The target was coenzyme PQQ synthesis protein D (PqqD), from bacteria.

Target sequence: MQTTFSEALHSNRNRLIRRTKDAISTELDGETVILNIDTGIYSGLDQVGTTIWNTLAEPATFFNLKERIMADYEVSEQRCSDDLCAFLDELLKNRLITLDDGETA

Starting nanobody, numbered sequentially along the chain: QVQLQESGGGLVQAGGSLRLSCAASGNIYSYGSMGWYRQAPGKEREFVAAIYGKHMTAYADSVKGRFTISRDNAKNTVYLQMNSLKPEDTAVYYCASLDNDYWGQGTQVTVSS

Here is the predicted structure of the unmutated complex.
């Protein structure tokens, strides 16, 4: 109840983030469509979302994802952290990712 | 407090198009999550589409490829473009603020064959 993605992440920064096994995806023109086969819901990601999703082809930490975004985009560290946390929370709510116990990639 | 006003519903022939609008009071959801739901007579309300923050949208399987959700932050308005409409799309369509669980009054969409 009191645990959000941000709170869970702050309690253990080494947690691995991974795609759920229910998610299948395809990419077209730098954008991604994901189908969660359990819910039957399609999610569309823009180019930034696609970069994050592609990095999650293998499990990754929040730090790994942040590094990838900052390498590819002009953004401050604080803005990147805020936006990434919000985006990952939406992926989690839509059952597209899960958090593991604190394994590093 | 968010107030939501839907518009753009009406009667349309099968295969036609409609664009629904959802105007929100104030500028309180510029990066918030907004969605469209629908309810046909005698059926439960069902998810149609959502726009989540900056980078993600979602669609029910039954509308994927035919409906497009979009947002104009300057007008504080969310749109649902509905193409290739079918009789089974007939319903009252509701706009919702997903972050705050606020709902509009609904707009009727009727698709005739």
């Amino acid at each position: 109840m009191q645990t959000t993605f941000s709170e869970a992440l702050h309690s253990n920064r080494n947690r691995l983030i991974r795609r759920t096994k229910d998610a299948i995806s395809t990419e077209l023109d730098g954008e991604t469509v994901i189908l969660n086969i359990d819910t039957g819901i399609y999610s569309g990601l823009d180019q930034v979302g696609t970069t994050i999703w592609n990095t999650l082809a293998e499990p990754a930490t929040f730090f790994n994802l942040k590094e990838r975004i900052m390498a590819d985009y002009e953004v401050s560290e604080q803005r990147c952290s805020d936006d990434l946390c919000a985006f990952l929370d939406e992926l989690l709510k839509n059952r597209l990712i899960t958090l593991d116990d604190g394994e590093t990639a | 407090q968010v107030q939501l006003q839907e518009s753009g519903g009406g009667l349309v022939q099968a295969g036609g198009s409609l664009r629904l609008s959802c105007a929100a009071s104030g500028n309180i959801y510029s990066y918030g999550s907004m969605g469209w739901y629908r309810q046909a007579p005698g059926k439960e309300r069902e998810f149609v589409a959502a726009i989540y923050g900056k980078h993600m949208t979602a669609y029910a399987d039954s509308v994927k490829g035919r409906f497009t959700i979009s947002r104009d932050n300057a007008k504080n308005t969310v749109y649902l473009q509905m193409n290739s409409l079918k009789p089974e799309d007939t319903a009252v369509y509701y706009c919702a603020s997903l972050d705050n669980d606020y709902w509009g009054q609904g707009t009727q969409v009727t698709v005739s064959s």

All structures and binding changes described here were computed, and none was confirmed by measurement.

## Mutant 1: p.Tyr52His

The p.Tyr52His substitution was predicted to leave the nanobody less able to bind. Tyr52, in CDR2, had rested against the target's Glu90 and Asn94. The mutant could not be placed reliably, so the cause of the loss stayed unclear.

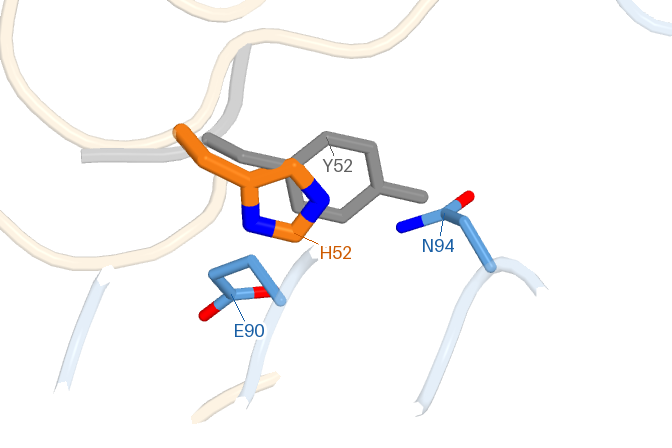
The p.Tyr52His mutant overlaid on the parent's pose, with the old side chain gray, the new one orange, and target Glu90 and Asn94 blue. Here and below, any dashes link polar atoms that lie close in one sampled model; the text follows the consensus of the predictions, so the two can differ.

## Mutant 2: p.Tyr52Trp

For p.Tyr52Trp, the predicted outcome was a loss of affinity. No dependable binding mode emerged, though the larger indole may have been hard to accommodate beside target Glu90 and Asn94.

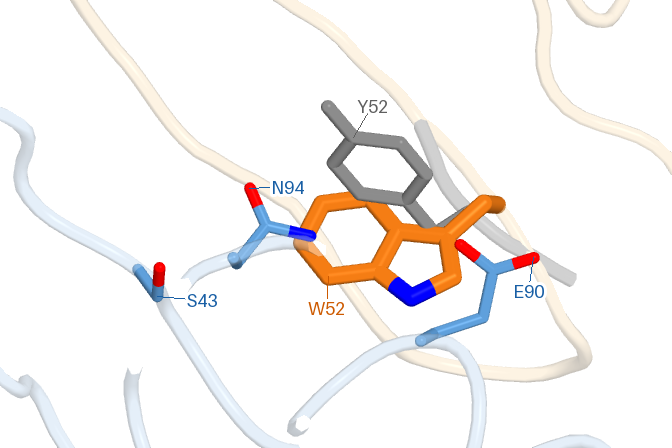
The p.Tyr52Trp mutant overlaid on the parent's pose, with target Ser43, Glu90 and Asn94.

## Mutant 3: p.Tyr52Thr

With p.Tyr52Thr, modelled binding weakened. The pose was again uncertain, but a short, branched threonine probably could not reach target Glu90 as a ring could.

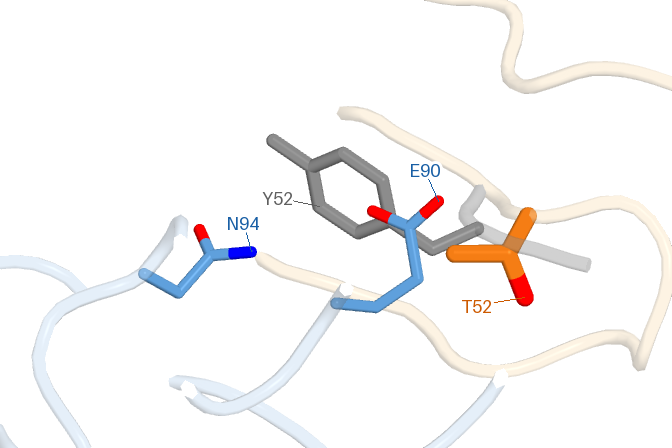
The p.Tyr52Thr mutant overlaid on the parent's pose, with target Glu90 and Asn94.

## Mutant 4: p.Ser33Val

Our calculations indicated that p.Ser33Val disfavored complex formation. Ser33, in CDR1, had hydrogen-bonded to target Glu90. The mutant found no convincing pose, plausibly because valine offers a carboxylate only hydrocarbon.

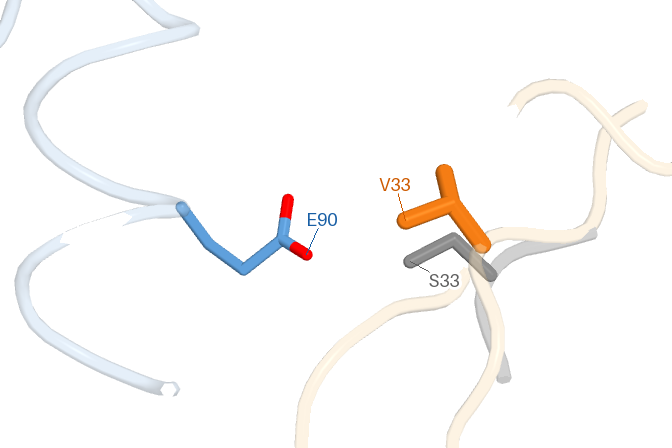
The p.Ser33Val mutant overlaid on the parent's pose, with target Glu90.

## Mutant 5: p.Ala58Ser

The p.Ala58Ser mutant was predicted to be better able to bind, and became the parent sequence. Ala58, in CDR2, had only grazed Ile41, Tyr42 and Ser43 on the target's strand. Serine added little bulk and formed a hydrogen bond to Ser43, a likely source of the gain.

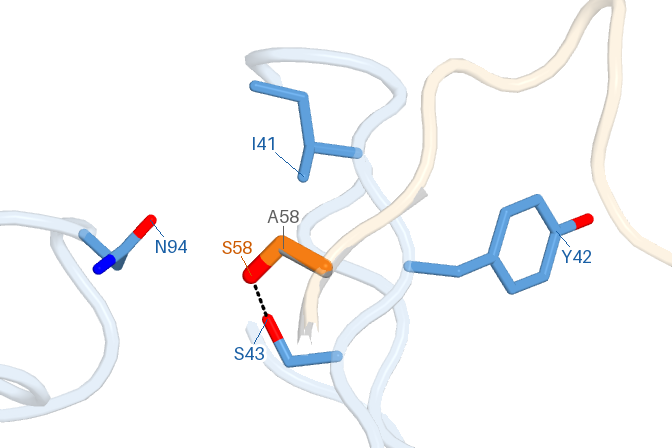
The p.Ala58Ser substitution with target Ile41, Tyr42, Ser43 and Asn94.

## Mutant 6: p.Ser58Arg

For p.Ser58Arg, the prediction was a large loss of affinity. It removed the hydroxyl bonded to target Ser43 and left the complex poorly defined. Arginine was probably too long for a site that accepted alanine and serine.

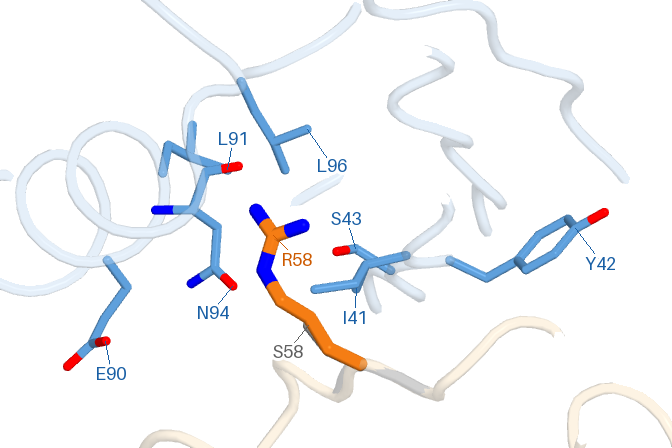
The p.Ser58Arg mutant overlaid on the parent's pose, with target residues including Ile41, Tyr42 and Ser43.

## Mutant 7: p.Ser33Gln

With p.Ser33Gln, predicted binding weakened. Serine's hydrogen bond to target Glu90 gave way to glancing contacts with Glu90 and Lys93, while binder Met56 exchanged contact with target Ser43 for Asn94. Glutamine can also donate hydrogen bonds, so length apparently mattered as well as polarity.

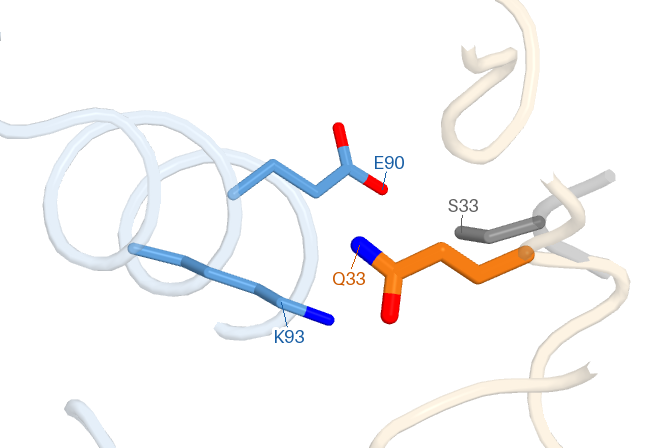
The p.Ser33Gln substitution with target Glu90 and Lys93.

## Mutant 8: p.His55Lys

Our calculations indicated that p.His55Lys strongly disfavored the complex. His55, in CDR2, had paired its backbone with that of target Asp46, made a further hydrogen bond to that residue, and nestled against Asp46, Val48 and Phe87. Lysine gave no trustworthy pose. Despite the nearby aspartate, a flexible cation seemed a poor replacement for the compact ring.

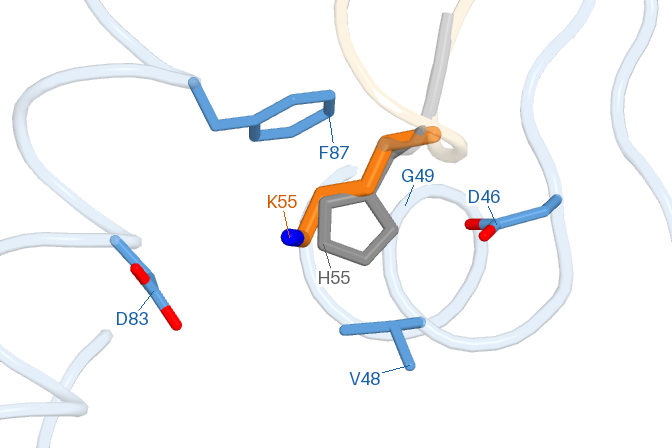
The p.His55Lys substitution with target Asp46, Val48, Gly49, Asp83 and Phe87.

## Mutant 9: p.Asp101Gly

The p.Asp101Gly substitution was expected to leave the nanobody less able to bind. Neither residue at this CDR3 position touched the target consistently, but a backbone hydrogen bond between binder Asp61 and target Gly40 disappeared. Glycine may have loosened the loop, although local contacts did not explain the result.

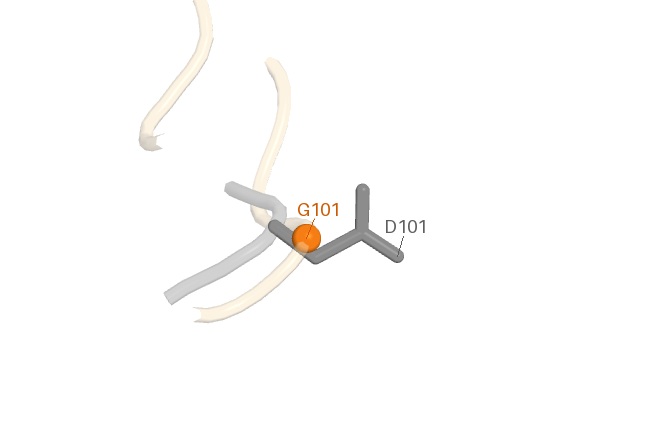
The p.Asp101Gly substitution, with no target residue near enough to draw.

## Mutant 10: p.His55Phe

The predicted outcome of p.His55Phe was a large drop in affinity. Phenylalanine kept a ring to offer target Val48 and Phe87, yet the mutant could not be positioned with confidence. Together with the lysine result, this suggested that both histidine's shape and its hydrogen bonding to target Asp46 mattered.

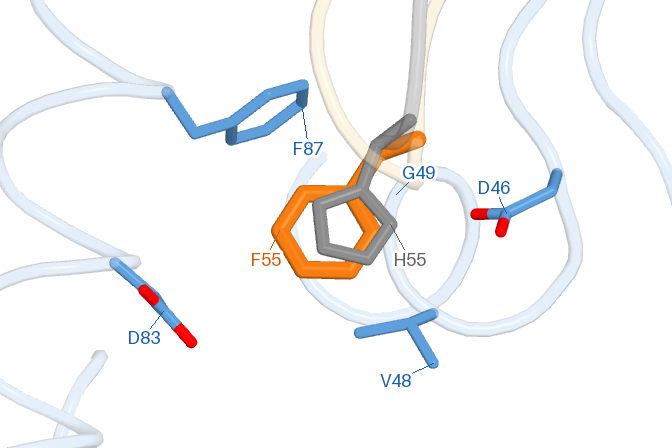
The p.His55Phe substitution with target Asp46, Val48, Gly49, Asp83 and Phe87.

## Mutant 11: p.Ser33Ile

With p.Ser33Ile, computed binding weakened sharply. No reliable pose emerged. Like valine, isoleucine removed the hydroxyl that had bonded to target Glu90, and its extra bulk may have crowded the carboxylate.

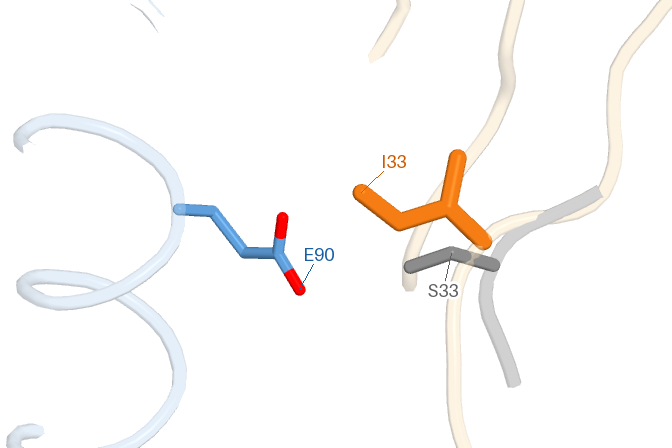
The p.Ser33Ile mutant overlaid on the parent's pose, with target Glu90.

## Mutant 12: p.Met56Tyr

The p.Met56Tyr mutant was predicted to be far less able to bind. Met56, in CDR2, had lain between the target's strand (Ser43, Leu45) and helix (Glu90, Leu91). Tyrosine left the binding mode unresolved, probably because its rigid ring could not follow methionine into that groove.

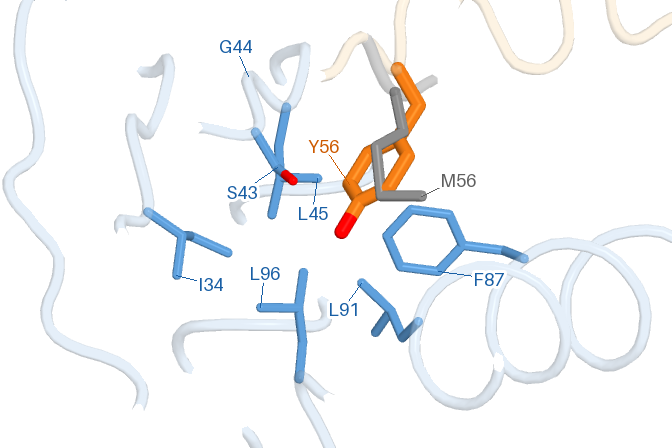
The p.Met56Tyr mutant overlaid on the parent's pose, with target residues including Ser43, Leu45, Phe87 and Leu91.

## Mutant 13: p.Tyr52His with Ser58 present

For p.Tyr52His on the Ser58 parent sequence, the predicted outcome was a gain of affinity, and p.Tyr52His/p.Ala58Ser was carried forward. Tyr52 had leaned on target Glu90 and Asn94 and hydrogen-bonded to the latter, whereas histidine kept only the Glu90 contact. Binder Asp99 gained a salt bridge to target Lys93, while binder Ser58 lost its hydrogen bond to target Ser43, and binder Asp61 its backbone bond to target Gly40.

The salt bridge may have outweighed those losses. The same substitution had been unfavorable with Ala58, so its effect depended on position 58, in a way the contacts did not explain.

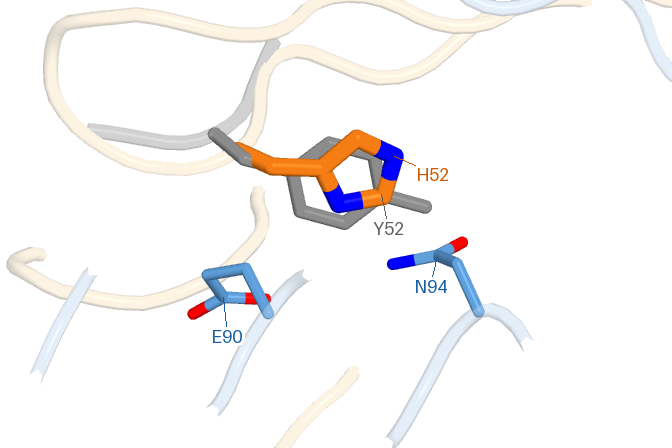
The p.Tyr52His substitution with target Glu90 and Asn94.

## Mutant 14: p.Lys54Trp

With p.Lys54Trp, modelled binding weakened. Lys54, in CDR2, had formed a salt bridge with target Asp83 while sitting near the like-charged Arg79. Tryptophan merely brushed target Asp46, so losing the bridge apparently cost more than relieving the repulsion returned.

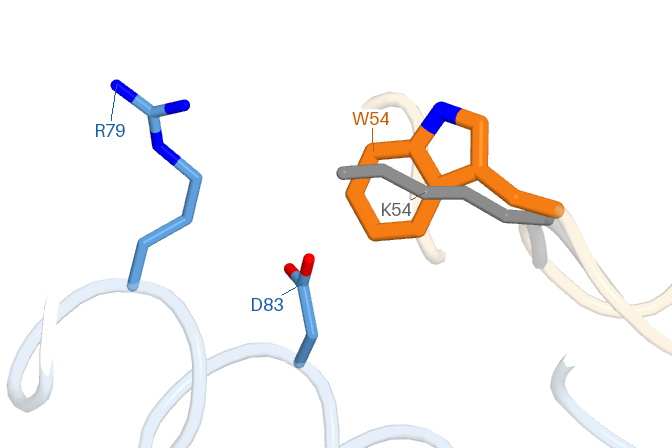
The p.Lys54Trp substitution with target Arg79 and Asp83.

## Mutant 15: p.Met56Leu

Our calculations indicated that p.Met56Leu disfavored complex formation. Leucine kept methionine's contacts with target Leu45, Glu90, Leu91 and Asn94 but lost Ser43. New packing and a hydrogen bond between binder His52 and target Asn94 did not compensate. As with tyrosine, the groove seemed to prefer a slender, unbranched chain.

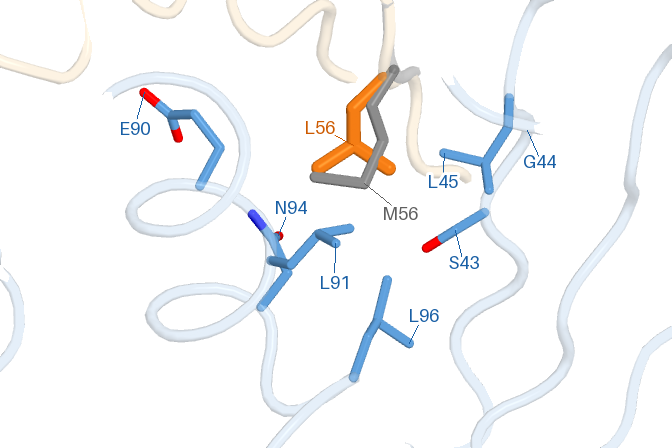
The p.Met56Leu substitution with target residues including Ser43, Leu45, Glu90, Leu91 and Asn94.

## Mutant 16: p.Asp99Asn

The p.Asp99Asn substitution was predicted to leave the nanobody much less able to bind. Asp99, in CDR3, had formed a salt bridge with target Lys93 despite lying near the acidic Glu90. Asparagine, similar in size but neutral, yielded no dependable pose, suggesting that the attraction had outweighed the repulsion.

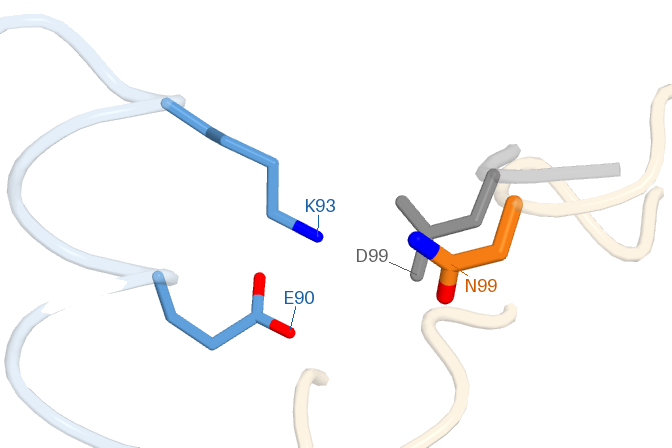
The p.Asp99Asn mutant overlaid on the parent's pose, with target Glu90 and Lys93.

## The final design and what PqqD wants

The best design was p.Tyr52His/p.Ala58Ser. It was predicted to bind far better than the starting nanobody, with moderate confidence in the modelled interface.

Final sequence: QVQLQESGGGLVQAGGSLRLSCAASGNIYSYGSMGWYRQAPGKEREFVAAIHGKHMTSYADSVKGRFTISRDNAKNTVYLQMNSLKPEDTAVYYCASLDNDYWGQGTQVTVSS

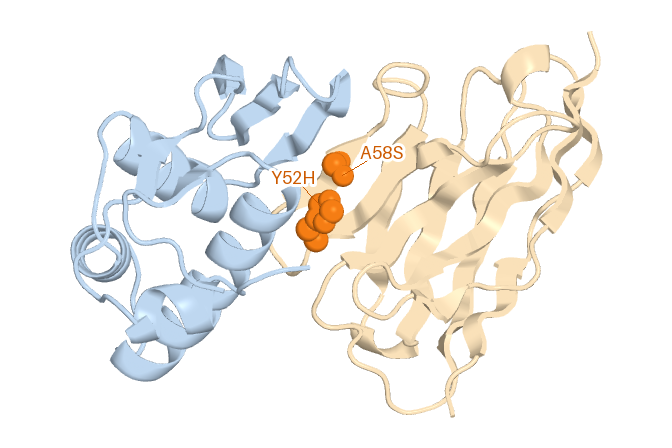
The final complex, with PqqD pale blue, the nanobody pale orange, and the p.Tyr52His/p.Ala58Ser side chains as orange spheres.

CDR2 carried most of the modelled interface. Binder His55, Thr57 and Tyr59 made backbone hydrogen bonds with target Asp46, Gly44 and Tyr42, respectively. From the nanobody framework, Phe47 lay against target Ile41, and Asp61 and Lys64 against target Tyr42, though these framework positions were never varied.

Around that backbone pairing, the predictions favored a binder with a hydrogen-bonding histidine ring at 55, a flexible methionine at 56, and small serines at 33 and 58. They also favored lysine at 54 opposite target Asp83, and aspartate at 99 opposite target Lys93. At 52, histidine was preferred to tyrosine only with Ser58 present, so a rejected substitution can merit another try once the parent sequence changes.

The predictions argued against hydrophobic or longer side chains at 33, tryptophan or threonine at 52 (tried only with Ala58), lysine or phenylalanine at 55, branched or aromatic residues at 56, arginine at 58, glycine at 101, and giving up either salt bridge.